A methionine that follows two consecutive glycines on a strand is the landmark of this site on NMB0361, a UPF0213 protein from Pseudomonadota. Nearby helices add leucines and several glutamines, and the binder facing them is a nanobody.

Target sequence: MNASNWSVYLILCENSAFYCGISPNPQQRLAAHTTGKGAKYTRVFKPVAMRIVAGGMDKGTALRQEIAVKKLTAAQKRQLWEQAEKMPSET

Starting nanobody: QWQLVESGGGLVQAGGSLRLSCTASGFTVSSYLMGWYRQTAGNEREWVAFIYAAGVIIYADSVKGRFTISRDNAKNTVYLQMNSLKPEDTAVYYCAADDARLGLASWGQGTPVTVSS

Predicted complex (target, then binder):
């Protein structure tokens, strides 16, 4: 279903940079990134962790958010990262 | 539970200004992503502005430089100051709150804004 359950996420990569993406299923998307099937960027710089920075939106809004978040500075992405809750399975 | 009440909409001439307010109850606005959306007849809701709990603010390109989102934590209220209004800004404006942990958004009832040419 195309419900309003899309998330905007950040991935902390091994090079200390952040990758921004969207997904209706962030756990499945993280698996794709860690197995090299996610995105060009995360195939080069391996993911260390993922946090959801926004949820509960339709896909169109999530896409626009992704564009806006990608334009943020590294410091601003870190602010979003620090305020975001860890994934439920993260310890 | 979570309630959001928008106010401040109305009729304004092009080039004018309005300030929308969104008062929250059931949660603290500074703990969540707060934002504004708008919707014209026959179209999907369109994101306007977000303010993240940490204070990071982002705007849609169509309103950047003209609209300002802010919050007053003492009043548990989020504002949208809309300046240099254009007829294209005519819409029903909705306040939204996003609980990223649950993946859900809560919406207000909307406040209509009409910008006449």
């Amino acid at each position: 279903m195309n419900a309003s359950n899309w998330s905007v996420y950040l991935i902390l990569c091994e090079n200390s940079a952040f990758y921004c993406g969207i997904s209706p299923n962030p756990q499945q998307r993280l698996a794709a990134h860690t197995t090299g099937k996610g995105a060009k960027y995360t195939r080069v710089f391996k993911p260390v962790a993922m946090r959801i920075v926004a949820g509960g939106m339709d896909k169109g809004t999530a896409l626009r958010q992704e564009i806006a978040v990608k334009k943020l500075t590294a410091a601003q992405k870190r602010q979003l990262w620090e305020q975001a809750e860890k994934m439920p399975s993260e310890t | 539970q979570w309630q959001l009440v928008e106010s401040g909409g109305g009729l304004v001439q092009a080039g004018g200004s309005l300030r929308l307010s969104c008062t929250a109850s059931g949660f603290t606005v500074s703990s969540y992503l707060m934002g504004w959306y708008r919707q014209t007849a026959g179209n999907e809701r369109e994101w306007v502005a977000f303010i993240y709990a940490a204070g990071v603010i982002i705007y849609a390109d169509s309103v950047k430089g003209r609209f300002t989102i802010s919050r007053d934590n003492a009043k548990n209220t989020v504002y949208l100051q809309m300046n240099s209004l254009k007829p294209e800004d005519t819409a029903v404006y909705y306040c939204a709150a996003d609980d990223a942990r649950l993946g859900l958004a809560s919406w207000g009832q909307g406040t209509p804004v009409t910008v006449s040419s």

Every structure here, like every gain, loss or tie, is a computational estimate rather than a measurement. Numbering runs sequentially along each chain, without an antibody scheme. Each round modifies the template, meaning the best design so far.

## Round 1: Ala54

The nanobody gets glutamate in place of Ala54, a CDR2 residue that rests against target Gln79 and Gln83 and hydrogen bonds to the latter through its backbone. Provided glutamate is present, the binder's hold is predicted to loosen sharply. The variant has no reliable modelled placement; a longer, charged side chain may fit poorly so close to the helix. Alanine stays.

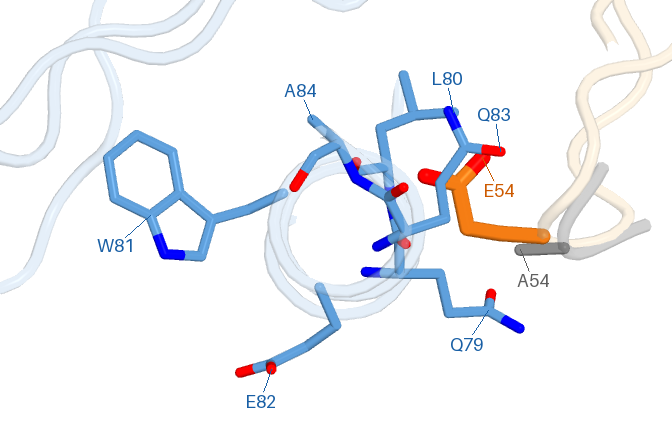
Glutamate (orange) in place of Ala54 (gray), overlaid on the template's pose, with target residues Gln79 through Ala84 in blue. In every panel, a dashed line is a polar contact in that particular model; some don't hold up in repeat predictions, and the text doesn't count them.

## Round 2: Leu104

Isoleucine goes in place of Leu104, which sits in CDR3 without a lasting target contact. The substitution weakens predicted binding and is dropped. No dependable pose emerges, so contacts cannot explain the loss, though branching near the backbone might disturb the loop.

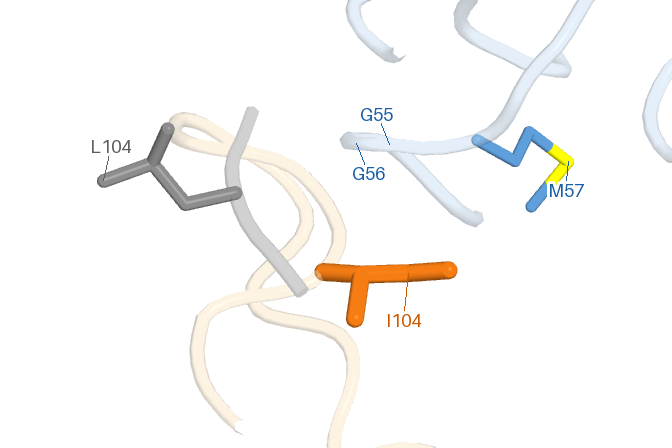
Isoleucine in place of Leu104, overlaid on the template's pose, with target Gly55, Gly56 and Met57.

## Round 3: Leu104

Next comes lysine in place of the same unengaged Leu104. If this substitution is made, the nanobody is expected to bind about equally well. Lysine just grazes target Gly56, suggesting that a flexible, charged side chain is tolerated at this margin while adding little. The template keeps leucine.

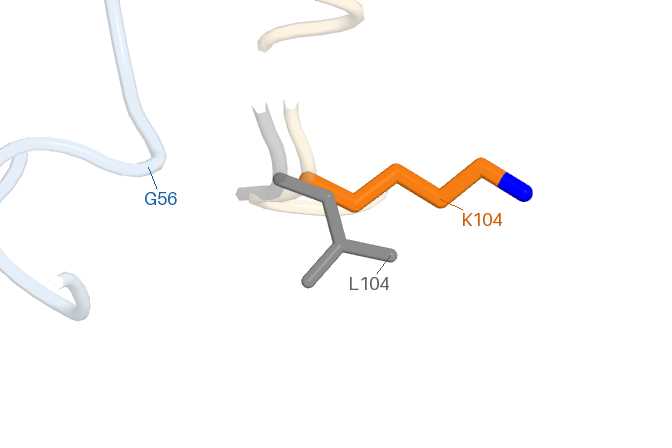
Lysine in place of Leu104, with target Gly56.

## Round 4: Tyr52

CDR2 takes threonine in place of Tyr52, which lies against target Val53 and Leu80 and hydrogen bonds to Gln65. With threonine present, the modelled hold loosens greatly, and the variant cannot be positioned with confidence. Threonine retains a hydroxyl but probably lacks the reach to serve both the hydrophobic patch and the glutamine. Tyrosine stays.

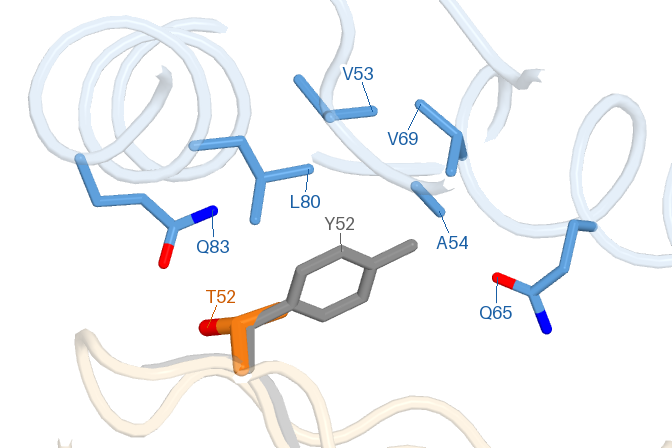
Threonine in place of Tyr52, overlaid on the template's pose, with target residues including Val53, Gln65 and Leu80.

## Round 5: Val56

Tryptophan goes in place of CDR2's Val56, which nestles among target Leu72, Gln79 and Leu80. This weakens computed binding severely and is discarded. There is no trustworthy pose to inspect, but the indole is plausibly too large for the space valine occupies against the helix.

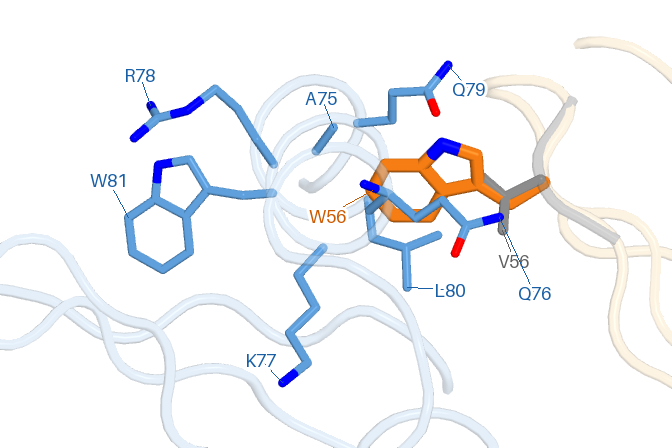
Tryptophan in place of Val56, overlaid on the template's pose, with target Ala75 through Trp81.

## Round 6: Ala53 and Leu104

Two substitutions come together: lysine in place of Ala53 in CDR2 and arginine in place of Leu104 in CDR3. The alanine's backbone hydrogen bonds to target Gln83, while the leucine has no regular partner. If both are made, the nanobody is predicted to bind better, and this becomes the template.

Lys53 lies along target Gln83 and hydrogen bonds to its backbone, whereas Arg104 only brushes target Gly56. The lysine's contacts offer a plausible explanation, but neither substitution is tested alone, so the credit belongs to the pair.

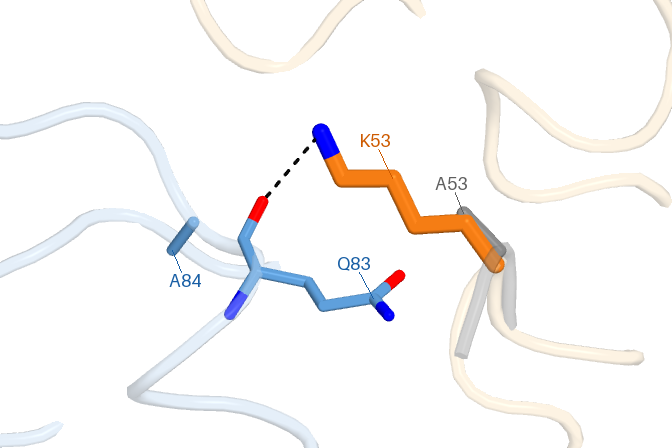
Lysine in place of Ala53, with target Gln83 and Ala84.

## Round 7: Gly103

CDR3 receives asparagine in place of Gly103, which shares a backbone-to-backbone hydrogen bond with target Gly56. Provided asparagine is present, the hold is expected to tighten, and the substitution is carried forward.

Asn103 hydrogen bonds to the target backbone at Asn5 and Gly56, leans on Asn5 and also bonds to Ser7. An amide can both donate and accept hydrogen bonds, which likely helps it link the target's N-terminal segment with the glycine-bearing strand.

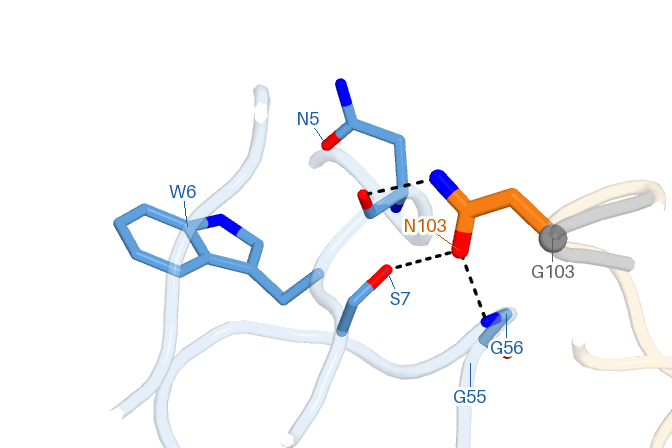
Asparagine in place of Gly103, with target Asn5, Trp6, Ser7, Gly55 and Gly56.

## Round 8: Ala100

Methionine goes in place of Ala100, a CDR3 residue touching the target's Ala54. The substitution weakens predicted binding, so alanine remains. Methionine spreads over target Ile52, Val53 and Ala54, but binder Asp98 loses its contact with that alanine. The added bulk may displace the rest of the loop, costing more than the extra contact returns.

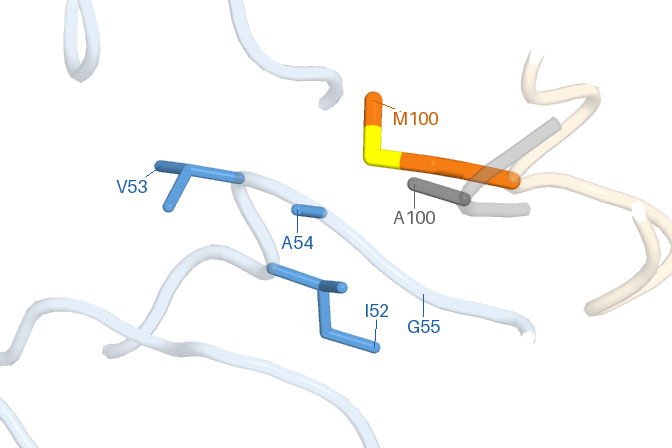
Methionine in place of Ala100, with target Ile52 through Gly55.

## Round 9: Ala54

The nanobody gets tyrosine in place of its own Ala54, which in this template contacts target Gln79 and Gln83. If this is done, it is predicted to bind far worse. Tyrosine touches Gln83 and makes a backbone hydrogen bond to it, but lets go of Gln79. Since glutamate also fares badly, limited room is a likelier explanation than charge alone. Alanine is retained.

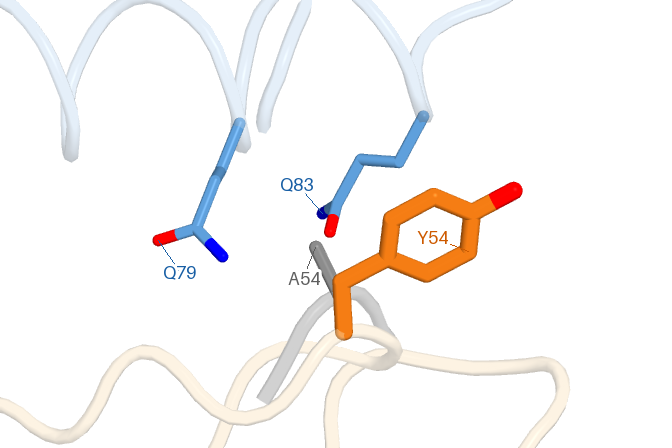
Tyrosine in place of binder Ala54, with target Gln79 and Gln83.

## Round 10: Asp98

Leucine goes in place of CDR3's Asp98, which sits against target Ala54 and Gly55 and hydrogen bonds to the Gly55 backbone. With leucine present, the computed hold tightens, giving a new template.

Leu98 covers target Gly55, Gly56 and Met57. Glycines leave the strand's surface accessible, and a nonpolar side chain may cover it without the cost of stripping water from a carboxylate. Other contacts shift too: binder Phe50 gains target Thr61 as binder Tyr37 loses it, binder Tyr52 trades target Val53 for Ala54, and binder Ile58 leaves target Leu72. The gain may therefore not be purely local.

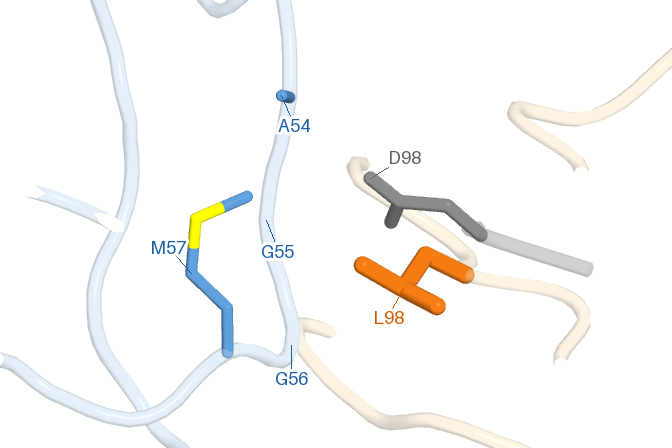
Leucine in place of Asp98, with target Ala54 through Met57.

## Round 11: Lys53 and Leu98

This round puts glutamine in place of Lys53, the partner of target Gln83, and histidine in place of Leu98, which spans target Gly55 to Met57. Together they have essentially no effect on predicted binding, and the template stands.

Gln53 still touches and hydrogen bonds to target Gln83. His98 bonds to the backbones of target Gly55 and Gly56 while contacting Met57, and binder Ile58 regains target Leu72 as Tyr52 loses target Ala54. Both replacements may be fair substitutes, though opposing effects could also cancel.

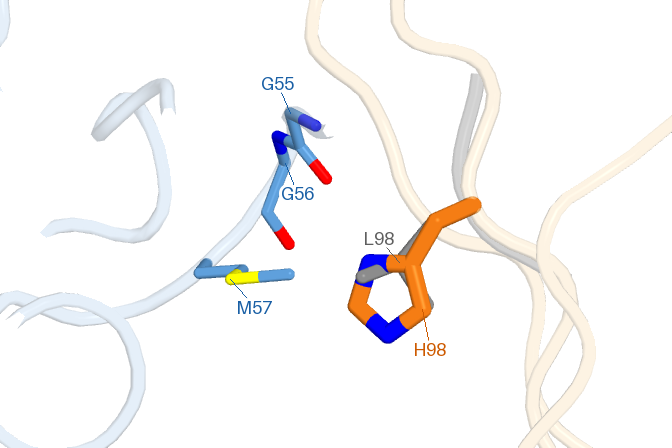
Histidine in place of Leu98, with target Gly55, Gly56 and Met57.

## Round 12: Phe50

CDR2 takes tyrosine in place of Phe50, whose ring meets target Thr61 and Gln65. If this substitution is made, the nanobody is expected to bind about as well as before. Tyrosine keeps both contacts and adds target Met57, while binder Leu98 loses target Gly56. The shared ring probably does most of the work, and phenylalanine stays.

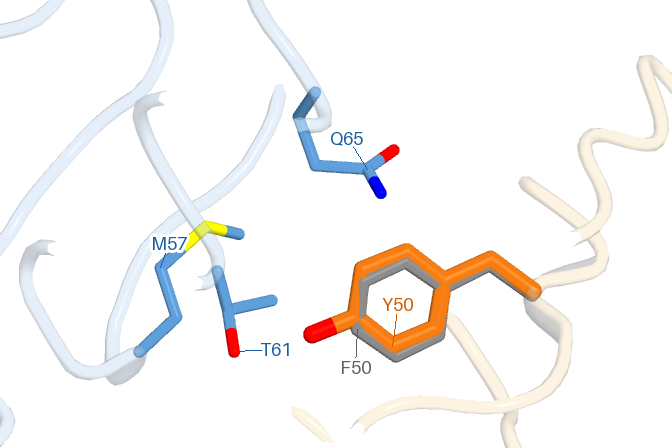
Tyrosine in place of Phe50, with target Met57, Thr61 and Gln65.

## Round 13: Phe50

Now leucine goes in place of Phe50, again opposite target Thr61 and Gln65. Provided leucine is present, the modelled hold loosens, so it is not kept. Leucine reaches only Gln65; binder Tyr37 picks up Thr61, and Leu98 again loses target Gly56. That last loss also occurs with tyrosine, which points to the missing aromatic face as the likelier cause.

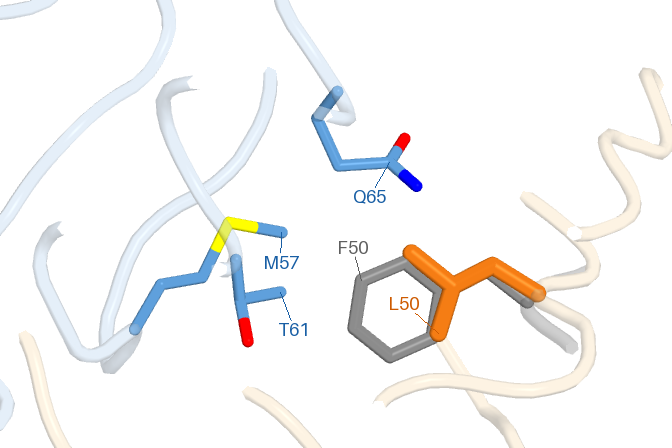
Leucine in place of Phe50, with target Met57, Thr61 and Gln65.

## Round 14: Val56

Threonine goes in place of binder Val56, currently touching target Leu72 and Leu80. This leaves predicted binding about unchanged, and valine remains. Threonine keeps only the Leu72 contact, but it is nearly valine's shape. Set beside the tryptophan result, this suggests that size matters more here than strict hydrophobicity.

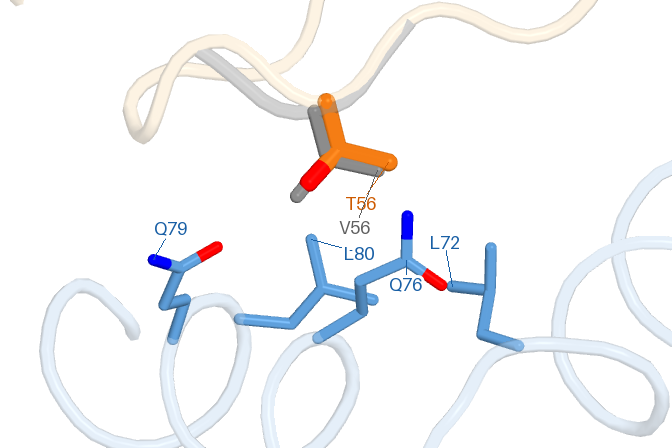
Threonine in place of Val56, with target Leu72, Gln76, Gln79 and Leu80.

## Round 15: Leu33

CDR1 receives tyrosine in place of Leu33, which rests on the target's Ala54. If this substitution is made, the nanobody is computed to bind far worse, so leucine stays.

Tyrosine reaches target Val53 as well as Ala54, but binder Phe50 loses target Thr61 and binder Leu98 loses target Gly56 and Met57. In the framework, Tyr37 meets target Thr61, while Glu44 touches target Asn2 and approaches the similarly charged Asp58. The larger ring seems to push the nanobody into a poorer seating.

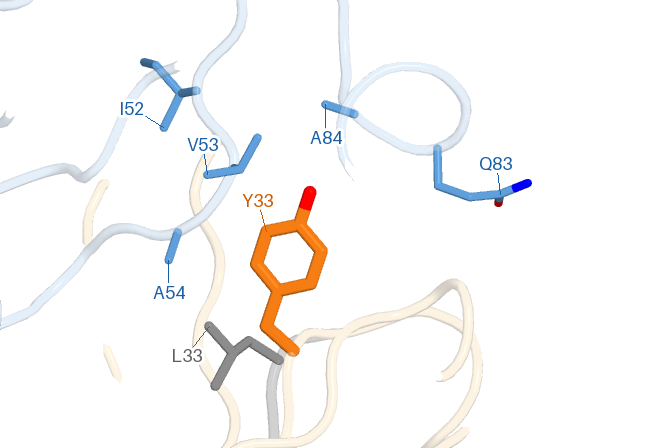
Tyrosine in place of Leu33, with target Ile52, Val53, Ala54, Gln83 and Ala84.

## Round 16: Ala100

Serine goes in place of CDR3's Ala100, another neighbour of target Ala54. With serine present, the hold is predicted to stay about the same, and the template is unchanged. Serine preserves the contact, and binder Tyr37 gains target Thr61. Given the methionine result, this position appears to need something small, with a hydroxyl acceptable.

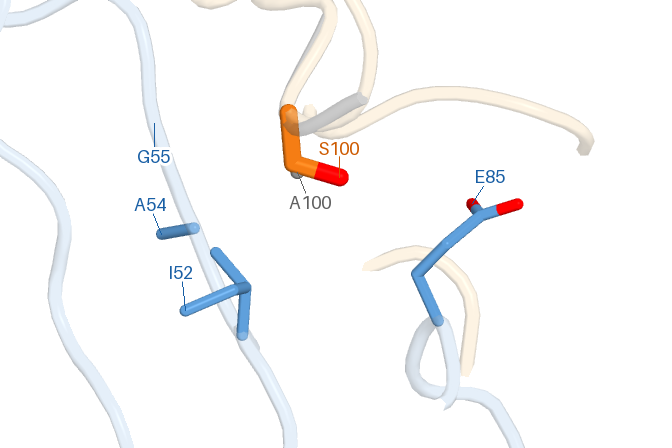
Serine in place of Ala100, with target Ile52, Ala54, Gly55 and Glu85.

## Round 17: Arg101 and Asn103

CDR3 takes proline in place of Arg101 and valine in place of Asn103. The arginine lies against target Glu85; the asparagine touches target Asn5 and hydrogen bonds to the backbones of Asn5 and Gly56. The pair weakens predicted binding and is dropped.

Pro101 still meets Glu85, and Val103 touches target Asn5 and Gly55 without those hydrogen bonds. Binder Leu98 also loses target Gly56, while Tyr37 and Ala100 gain target Thr61 and Ile52, respectively. The missing bonds, the lost positive charge or proline's rigidity could each contribute.

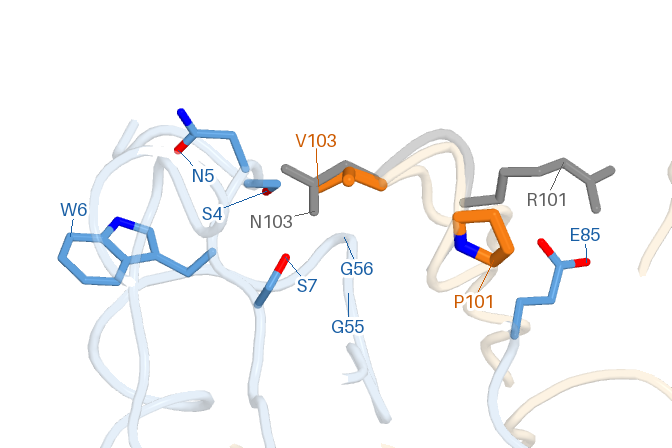
Proline in place of Arg101 and valine in place of Asn103, with target residues including Asn5, Gly55, Gly56 and Glu85.

## What the predictions favor

The best design is the template from round 10, carrying Lys53, Leu98, Asn103 and Arg104. It is predicted to bind far better than the starting nanobody, with a confidently modelled interface.

Final nanobody: QWQLVESGGGLVQAGGSLRLSCTASGFTVSSYLMGWYRQTAGNEREWVAFIYKAGVIIYADSVKGRFTISRDNAKNTVYLQMNSLKPEDTAVYYCAALDARLNRASWGQGTPVTVSS

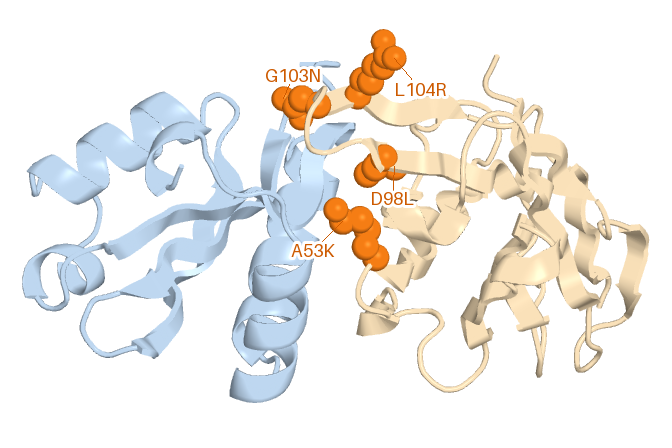
The whole final complex, with the target pale blue, the binder pale orange and side chains that differ from the start as orange spheres.

Against the target's helices, the predictions favor aromatic rings beside compact residues in CDR2: phenylalanine or tyrosine at binder position 50, tyrosine at 52, alanine at 54, and valine or threonine at 56. Binder position 53 suits a long polar side chain that engages target Gln83, although lysine's benefit is seen only together with Arg104.

Along the target's strand, they favor leucine over aspartate at binder position 98, reaching target Met57, with histidine a possible alternative. Asparagine at binder position 103 supplies hydrogen bonds to the target backbone, while binder Leu33 and a small residue at 100 cover target Ala54.

The things to avoid in the binder are extra bulk at 33, 54, 56 and 100, loss of the ring at 50 or 52, isoleucine at 104, and proline at 101 combined with valine at 103. A side chain that touches more of this target can still lower predicted binding, so check what its neighbours lose.